# A minibinder against a 4'-phosphopantetheinyl transferase

The starting design was a 67-residue minibinder that laid its third helix against a 4'-phosphopantetheinyl transferase sfp domain protein from Eubacteriales. All structures and binding outcomes here are predictions, with no experimental measurements behind them.

Target sequence: MAPFCGILGKKEAVDMVLWLGEGDAYALLGELLRAEYGLGVLPAMARGADGKPYFPGEPELHFNVSHSGGLALCGAGEAPLGVDVEVLRPRRPGLERYVCSETESAWLERQGGDWGAFYTLWTLKEARVKCTGEGLRRPPRDIAVPLLRPGETGELDGLAFSAFSGETWRAAACCPTPQGPLELFVRNS

Starting binder: MDKIEQLMELMKGNPYLQRQLRRFQKKVKKGEKITEKEKEILGDAYVIAFFANKDDDSAADFLYSYI

This is the structural model for those sequences.
Amino acid sequence: MAPFCGILGKKEAVDMVLWLGEGDAYALLGELLRAEYGLGVLPAMARGADGKPYFPGEPELHFNVSHSGGLALCGAGEAPLGVDVEVLRPRRPGLERYVCSETESAWLERQGGDWGAFYTLWTLKEARVKCTGEGLRRPPRDIAVPLLRPGETGELDGLAFSAFSGETWRAAACCPTPQGPLELFVRNS
Amino acid sequence: MDKIEQLMELMKGNPYLQRQLRRFQKKVKKGEKITEKEKEILGDAYVIAFFANKDDDSAADFLYSYI
Repeated sequence: MAPFCGILGKKEAVDMVLWLGEGDAYALLGELLRAEYGLGVLPAMARGADGKPYFPGEPELHFNVSHSGGLALCGAGEAPLGVDVEVLRPRRPGLERYVCSETESAWLERQGGDWGAFYTLWTLKEARVKCTGEGLRRPPRDIAVPLLRPGETGELDGLAFSAFSGETWRAAACCPTPQGPLELFVRNS
Repeated sequence: MDKIEQLMELMKGNPYLQRQLRRFQKKVKKGEKITEKEKEILGDAYVIAFFANKDDDSAADFLYSYI
């Protein structure tokens, strides 16, 4: 039996939320949904044509997850969103030519060739495609995002972007305006 | 072990890139050069491989050596 439409506690609606923590991304999502939406059980999931998971029994509850190197990032809210987290690791020379436009490459040079900045750019692109559900239909270099440093936000094409960092990771989130920009709660720091 | 098969698994859900990987495999076996256009296409596979298996770069490294 499908759950009834809508998020419990509708008059107490929670803004879109982002949690980062260690461990399994769906375990973290379950904790997030319990804490922020009062859901005691993770709803049944299905996948759309683009492979993005969703809750068919909770159509107004959107979520997205990402994991990298033991870290998990999840977000939930009343509008579509995309999130991505990447643990920093040495990148190969020339990787940026497959990820970056000419404008983005020039910007990275102005950042001093910082590969943390490269991972921020990548996480923004992943967050965008996850938010829109477009998948890998075009090369990453053709996916436009605002040029952000961690802690910054920006808007582009009706989407709001937020960039985040820790010592060993970079993350980003994307959602439609005016739902963003988003703030990150780091659990078990 | 077999880097092409690892890449095929990572490209699951992208039939176009899987076909291009098989063409690439055949060219490598014959010792044929990879064209600049083929490098661009394989670059997309390379990006996917690099970010998809964050604990093991060996499949991405294999592609990197040709592009």

The binder's Tyr46, Val47, Phe50 and Phe51 covered a largely hydrophobic target surface that included Leu95, Tyr98, Phe118, Tyr119 and Trp122. Salt bridges surrounded this core, joining binder Asp44 to target Arg141, binder Lys54 to target Glu86, and binder Asp57 and Asp61 to target Arg92.

## Glycine 43 to tyrosine, lysine 54 to glutamine

With these mutations, the binder was predicted to bind less tightly, and the starting design remained the incumbent. No reliable pose emerged. Tyrosine may have crowded target Tyr98, which glycine had grazed, but its effect could not be separated from that of replacing the lysine.

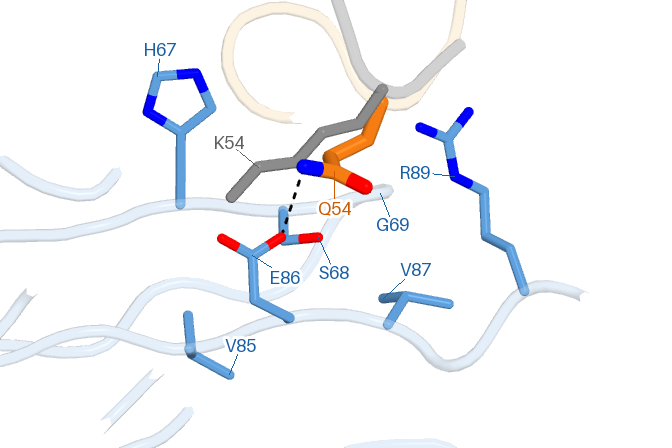
Lysine 54 (gray) to glutamine (orange), with target residues in blue, including Ser68, Glu86 and Arg89. Only one of the repeated predictions is pictured each time, with dashes for its possible hydrogen bonds; a bond that most other predictions lack is treated as absent in the text.

## Asparagine 14 to arginine

Following this mutation, the binder was expected to bind more tightly, and it became the incumbent. Asparagine had made no lasting contact, whereas arginine just reached from its loop to target Glu126 and Leu136. Attraction to the glutamate plausibly helped.

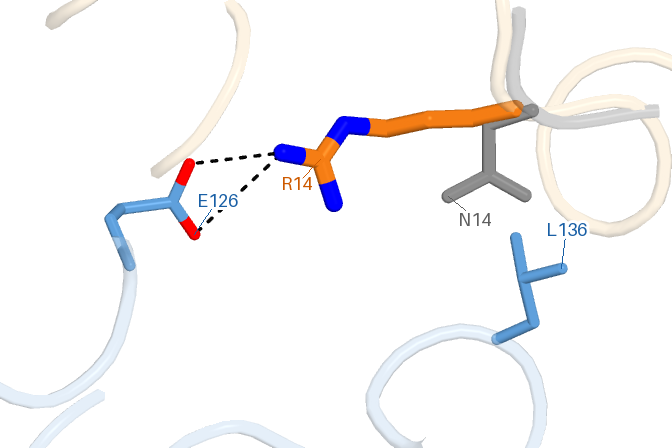
Asparagine 14 to arginine near target Glu126 and Leu136, with the old binder superimposed on the new pose.

## Aspartate 61 to glutamine

Bearing this substitution in helix 4, the binder showed essentially unchanged predicted strength, so aspartate stayed. Glutamine traded a salt bridge with target Arg92 for packing against it, suggesting that this charge was dispensable.

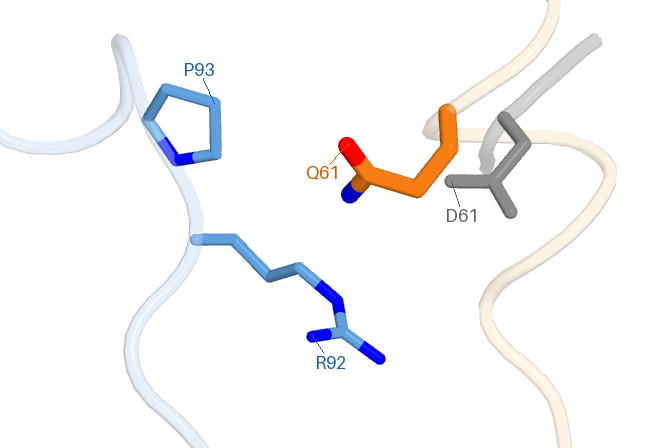
Aspartate 61 to glutamine beside target Arg92 and Pro93.

## Isoleucine 48 to valine, phenylalanine 51 to tryptophan

With this pair, modelled binding was far weaker, and the variant could not be placed reliably. Binder Ile48 had lacked a steady contact in the incumbent, but Phe51 had nestled among target Glu86, Phe118, Tyr119 and Trp122. Tryptophan may have been too large for that pocket.

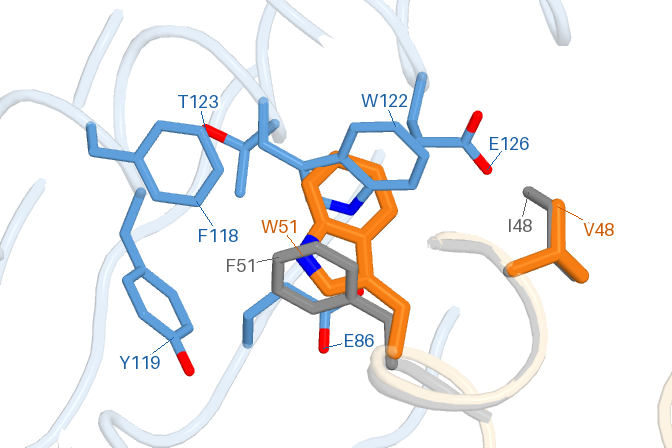
Phenylalanine 51 to tryptophan and isoleucine 48 to valine, overlaid on the earlier pose near target Phe118, Tyr119 and Trp122.

## Glycine 13 to aspartate, phenylalanine 50 to tyrosine

Following these mutations, predicted binding tightened, and both were carried forward. Binder Asp13 brushed target Arg47, Asp50, Gly51 and Leu136, where glycine had held no contact. Binder Tyr50 kept the ring's packing and added a hydrogen bond to target Arg89, while binder Tyr46 gained one to target Arg92. Either mutation could have been responsible.

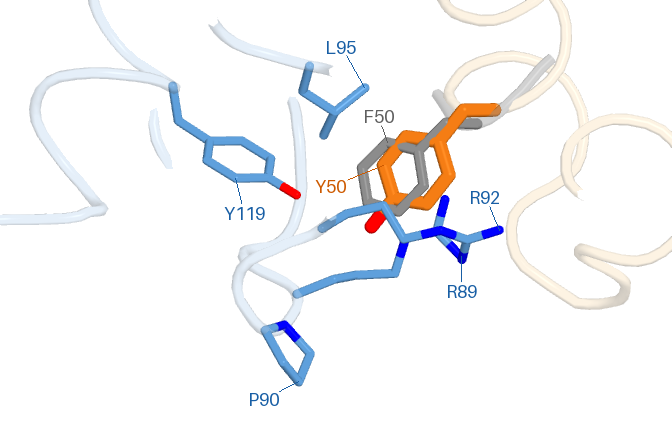
Phenylalanine 50 to tyrosine among target Arg89, Arg92 and Leu95.

## Phenylalanine 51 to isoleucine, alanine 60 to leucine

Bearing these substitutions, the binder was computed to bind far less strongly, without a dependable pose. Isoleucine probably filled the aromatic pocket poorly, although leucine might also have crowded target Arg92, which alanine had only skimmed.

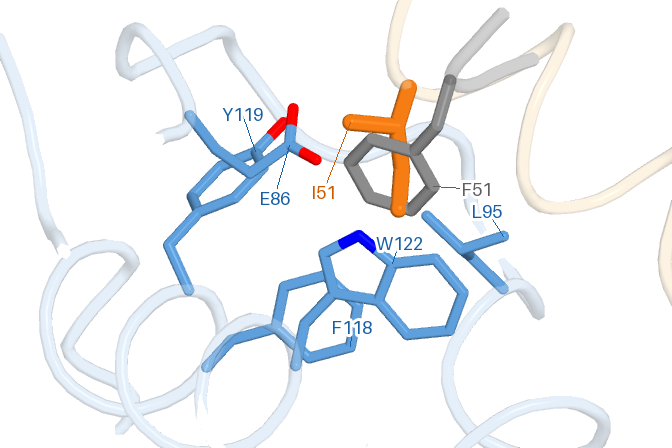
Phenylalanine 51 to isoleucine beside target Phe118, Tyr119 and Trp122.

## Aspartate 44 to threonine, tyrosine 50 to phenylalanine, lysine 54 to glutamate

With these mutations, the binder was predicted to bind more tightly and became the incumbent. Binder Thr44 gave up the salt bridge to target Arg141 and lay against Leu136 and Pro140, nonpolar partners suited to its methyl group. Binder Phe50 lost the side-chain hydrogen bond but added packing on target Tyr119. At position 54, a hydrogen bond to the backbone of target Gly69 replaced the bridge to Glu86. No single mutation could be credited.

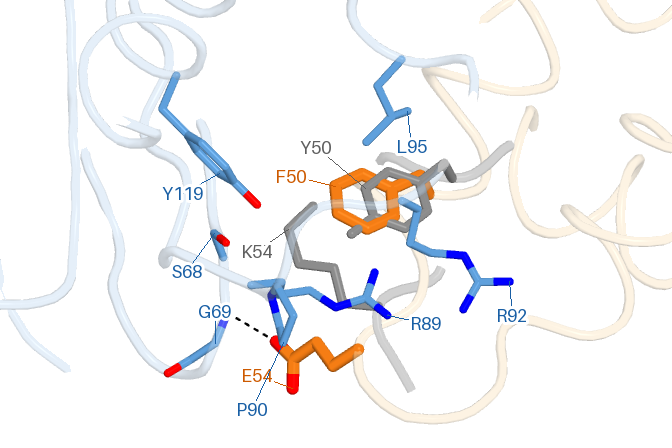
Tyrosine 50 to phenylalanine and lysine 54 to glutamate, with target Gly69, Arg89 and Tyr119.

## Tyrosine 16 to leucine

Following this mutation in helix 2, the binder was expected to bind less tightly. Tyrosine had rested on target Leu136 and Arg137, while leucine reached only Arg137. The broader ring seemed necessary to span both.

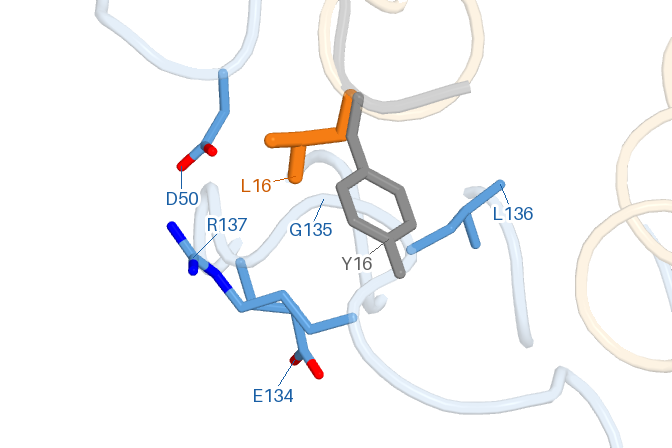
Tyrosine 16 to leucine beside target Leu136 and Arg137.

## Threonine 44 to glutamine, isoleucine 67 to leucine

Bearing both substitutions, the binder had far weaker predicted affinity. Glutamine lost threonine's contact with target Leu136, perhaps being too long and polar for that spot. The terminal leucine still touched target Tyr98 but lacked the backbone hydrogen bond to it.

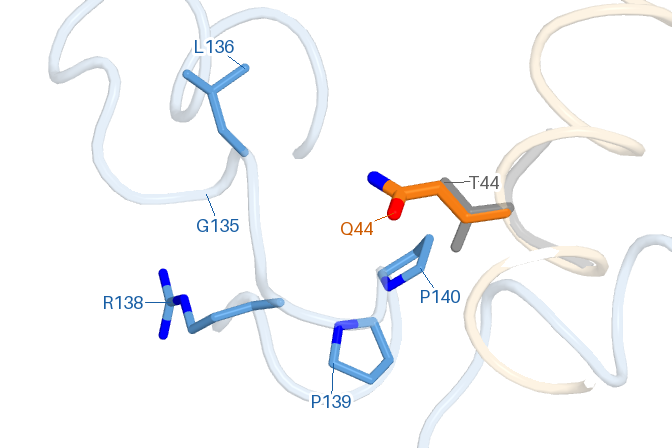
Threonine 44 to glutamine near target Leu136 and Pro140.

## Tyrosine 16 to leucine, glutamate 54 to glycine, isoleucine 67 to leucine

With this combination, computed binding was far weaker. The leucines again forfeited packing on target Leu136 and the hydrogen bond to target Tyr98, respectively. Glycine lost the bond to target Gly69 and may also have loosened the binder's loop.

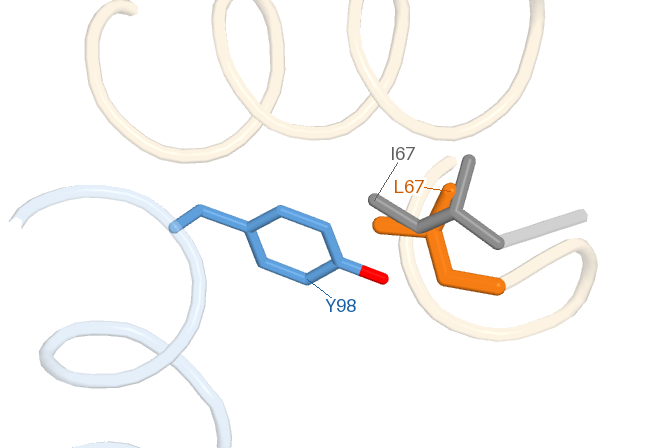
Isoleucine 67 to leucine beside target Tyr98.

## Isoleucine 67 to leucine

Following this mutation alone, the binder was expected to bind about as tightly as the incumbent, which was retained. Packing on target Tyr98 survived, and the lost backbone hydrogen bond apparently mattered little. This pointed to glutamine 44 as the main liability when the two were paired.

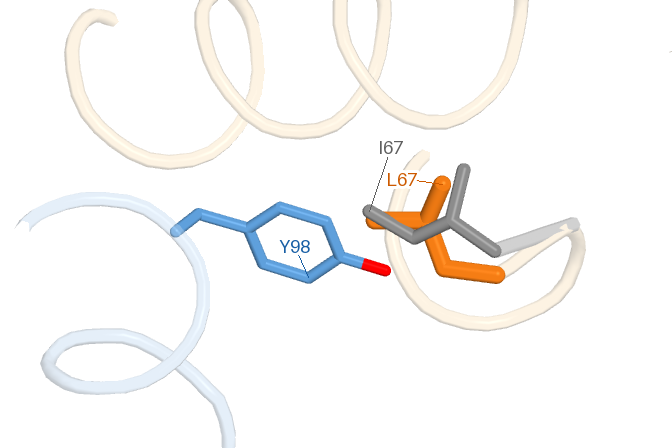
Isoleucine 67 to leucine, with target Tyr98.

## Isoleucine 48 to valine, phenylalanine 50 to tyrosine, isoleucine 67 to leucine

Bearing these substitutions, the binder had much the same predicted strength, and none was kept. Valine held target Trp122 but lost Leu136, and leucine stayed on target Tyr98. Tyrosine added hydrogen bonds to target Tyr119 and the backbone of Arg89 and Pro90, without net benefit. Tolerance of valine here suggested that tryptophan 51 had caused the earlier large loss.

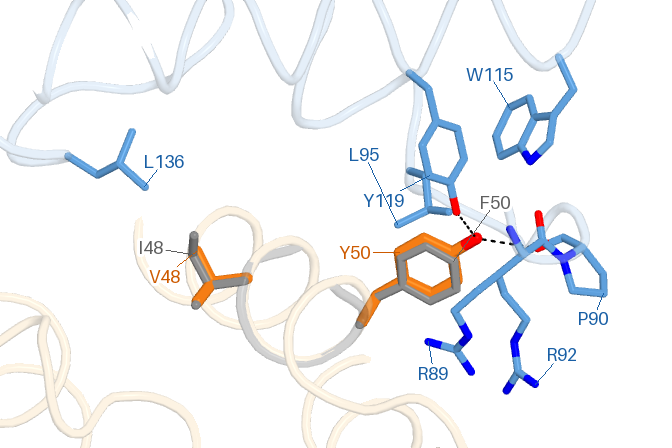
Phenylalanine 50 to tyrosine and isoleucine 48 to valine, with target Arg89, Pro90, Tyr119 and Leu136.

## Isoleucine 67 to lysine

With lysine at its terminus, the binder was modelled as binding less tightly. The residue no longer held target Tyr98 or any other partner. Since leucine had been tolerated, hydrophobic packing seemed to be this position's contribution.

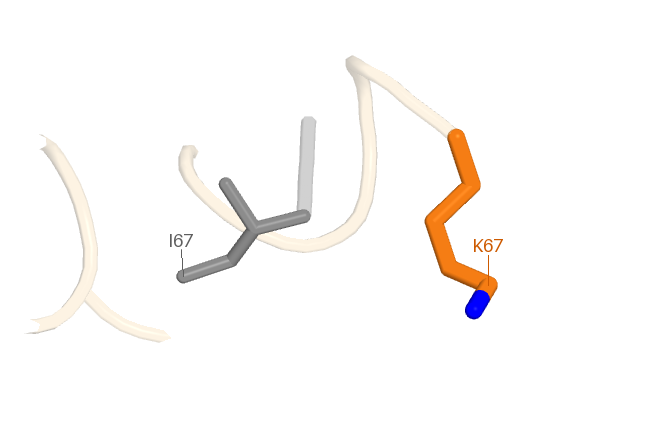
Isoleucine 67 to lysine, with the old binder superimposed on the new pose and no target residue close enough to draw.

## Isoleucine 41 to valine, aspartate 55 to glutamate

Following these conservative mutations, predicted binding was about the same, and the incumbent stood. Neither position engaged the target steadily before or after.

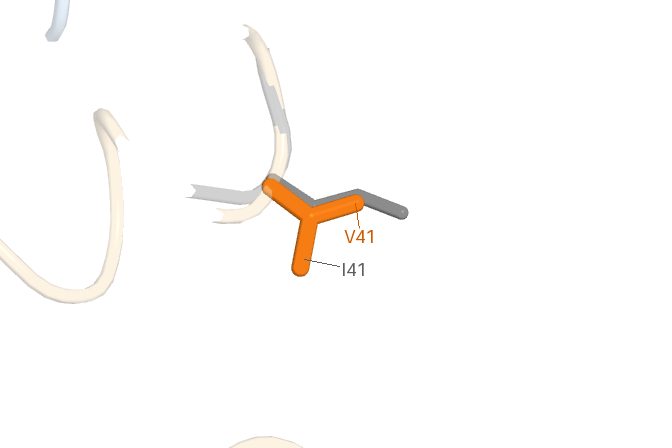
Isoleucine 41 to valine, with no target residue near enough to show.

## Tyrosine 16 to leucine, isoleucine 67 to leucine

Bearing both leucines, the binder was predicted to bind less strongly, as with leucine 16 alone, and that residue again missed target Leu136. The loss had been larger when glycine 54 accompanied this pair, implying an additional cost from removing the glutamate.

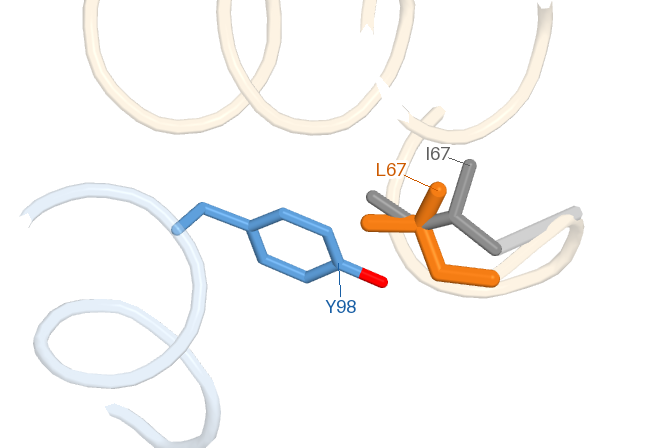
Isoleucine 67 to leucine next to target Tyr98.

## Glutamate 40 to asparagine, aspartate 57 to tyrosine, tyrosine 64 to glutamine

With these mutations, computed binding weakened. Binder Asn40 offered target Arg141 a hydrogen bond in place of a salt bridge, and binder Tyr57 lay against target Arg89 and Arg92 without pairing their charges. Binder Gln64 lost the ring's contact with target Pro93 and Gly94. Any of these losses could have contributed.

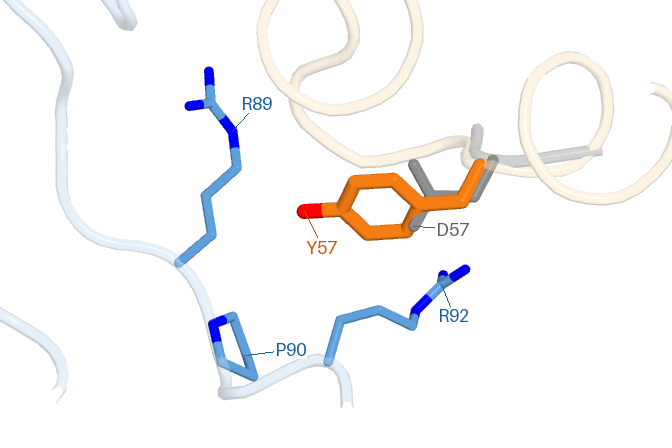
Aspartate 57 to tyrosine near target Arg89, Pro90 and Arg92.

## The resulting design

The best design was the variant that introduced threonine 44 and glutamate 54: MDKIEQLMELMKDRPYLQRQLRRFQKKVKKGEKITEKEKEILGTAYVIAFFANEDDDSAADFLYSYI

It was predicted to bind far more tightly than the start, with a confidently modelled interface. Its net mutations were glycine 13 to aspartate, asparagine 14 to arginine, aspartate 44 to threonine and lysine 54 to glutamate. Binder Asp13 and Arg14 now formed salt bridges with target Arg47 and Glu126, respectively.

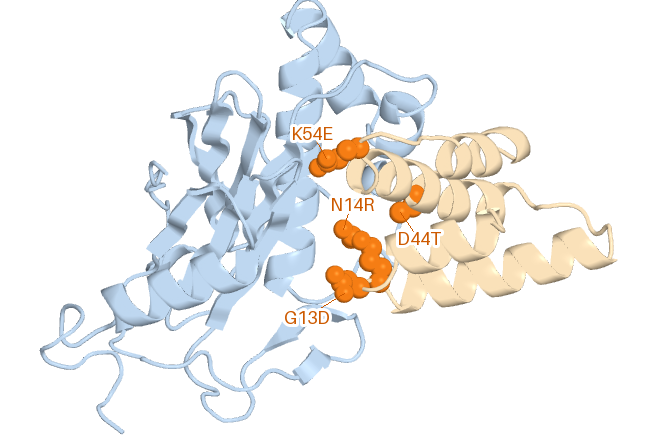
The final complex, with the target pale blue, the binder pale orange and side chains differing from the start as orange spheres.

## What the target wanted

The predictions favored a hydrophobic face on binder helix 3, with Phe51 in the target's aromatic pocket, supported by Tyr46, Val47 and either phenylalanine or tyrosine at 50. They also favored binder Tyr16 and compact Thr44 against target Leu136, and isoleucine or leucine at 67 against target Tyr98. At the rim, the best binder paired Asp13, Arg14, Glu40 and Asp57 with opposite charges and bonded Glu54 to the target backbone, although only Arg14 among these was tested alone.

The changes to avoid in the binder were leucine at 16, lysine at 67 and, by inference from combined mutations, glutamine at 44, glycine at 54, and tryptophan or isoleucine at 51.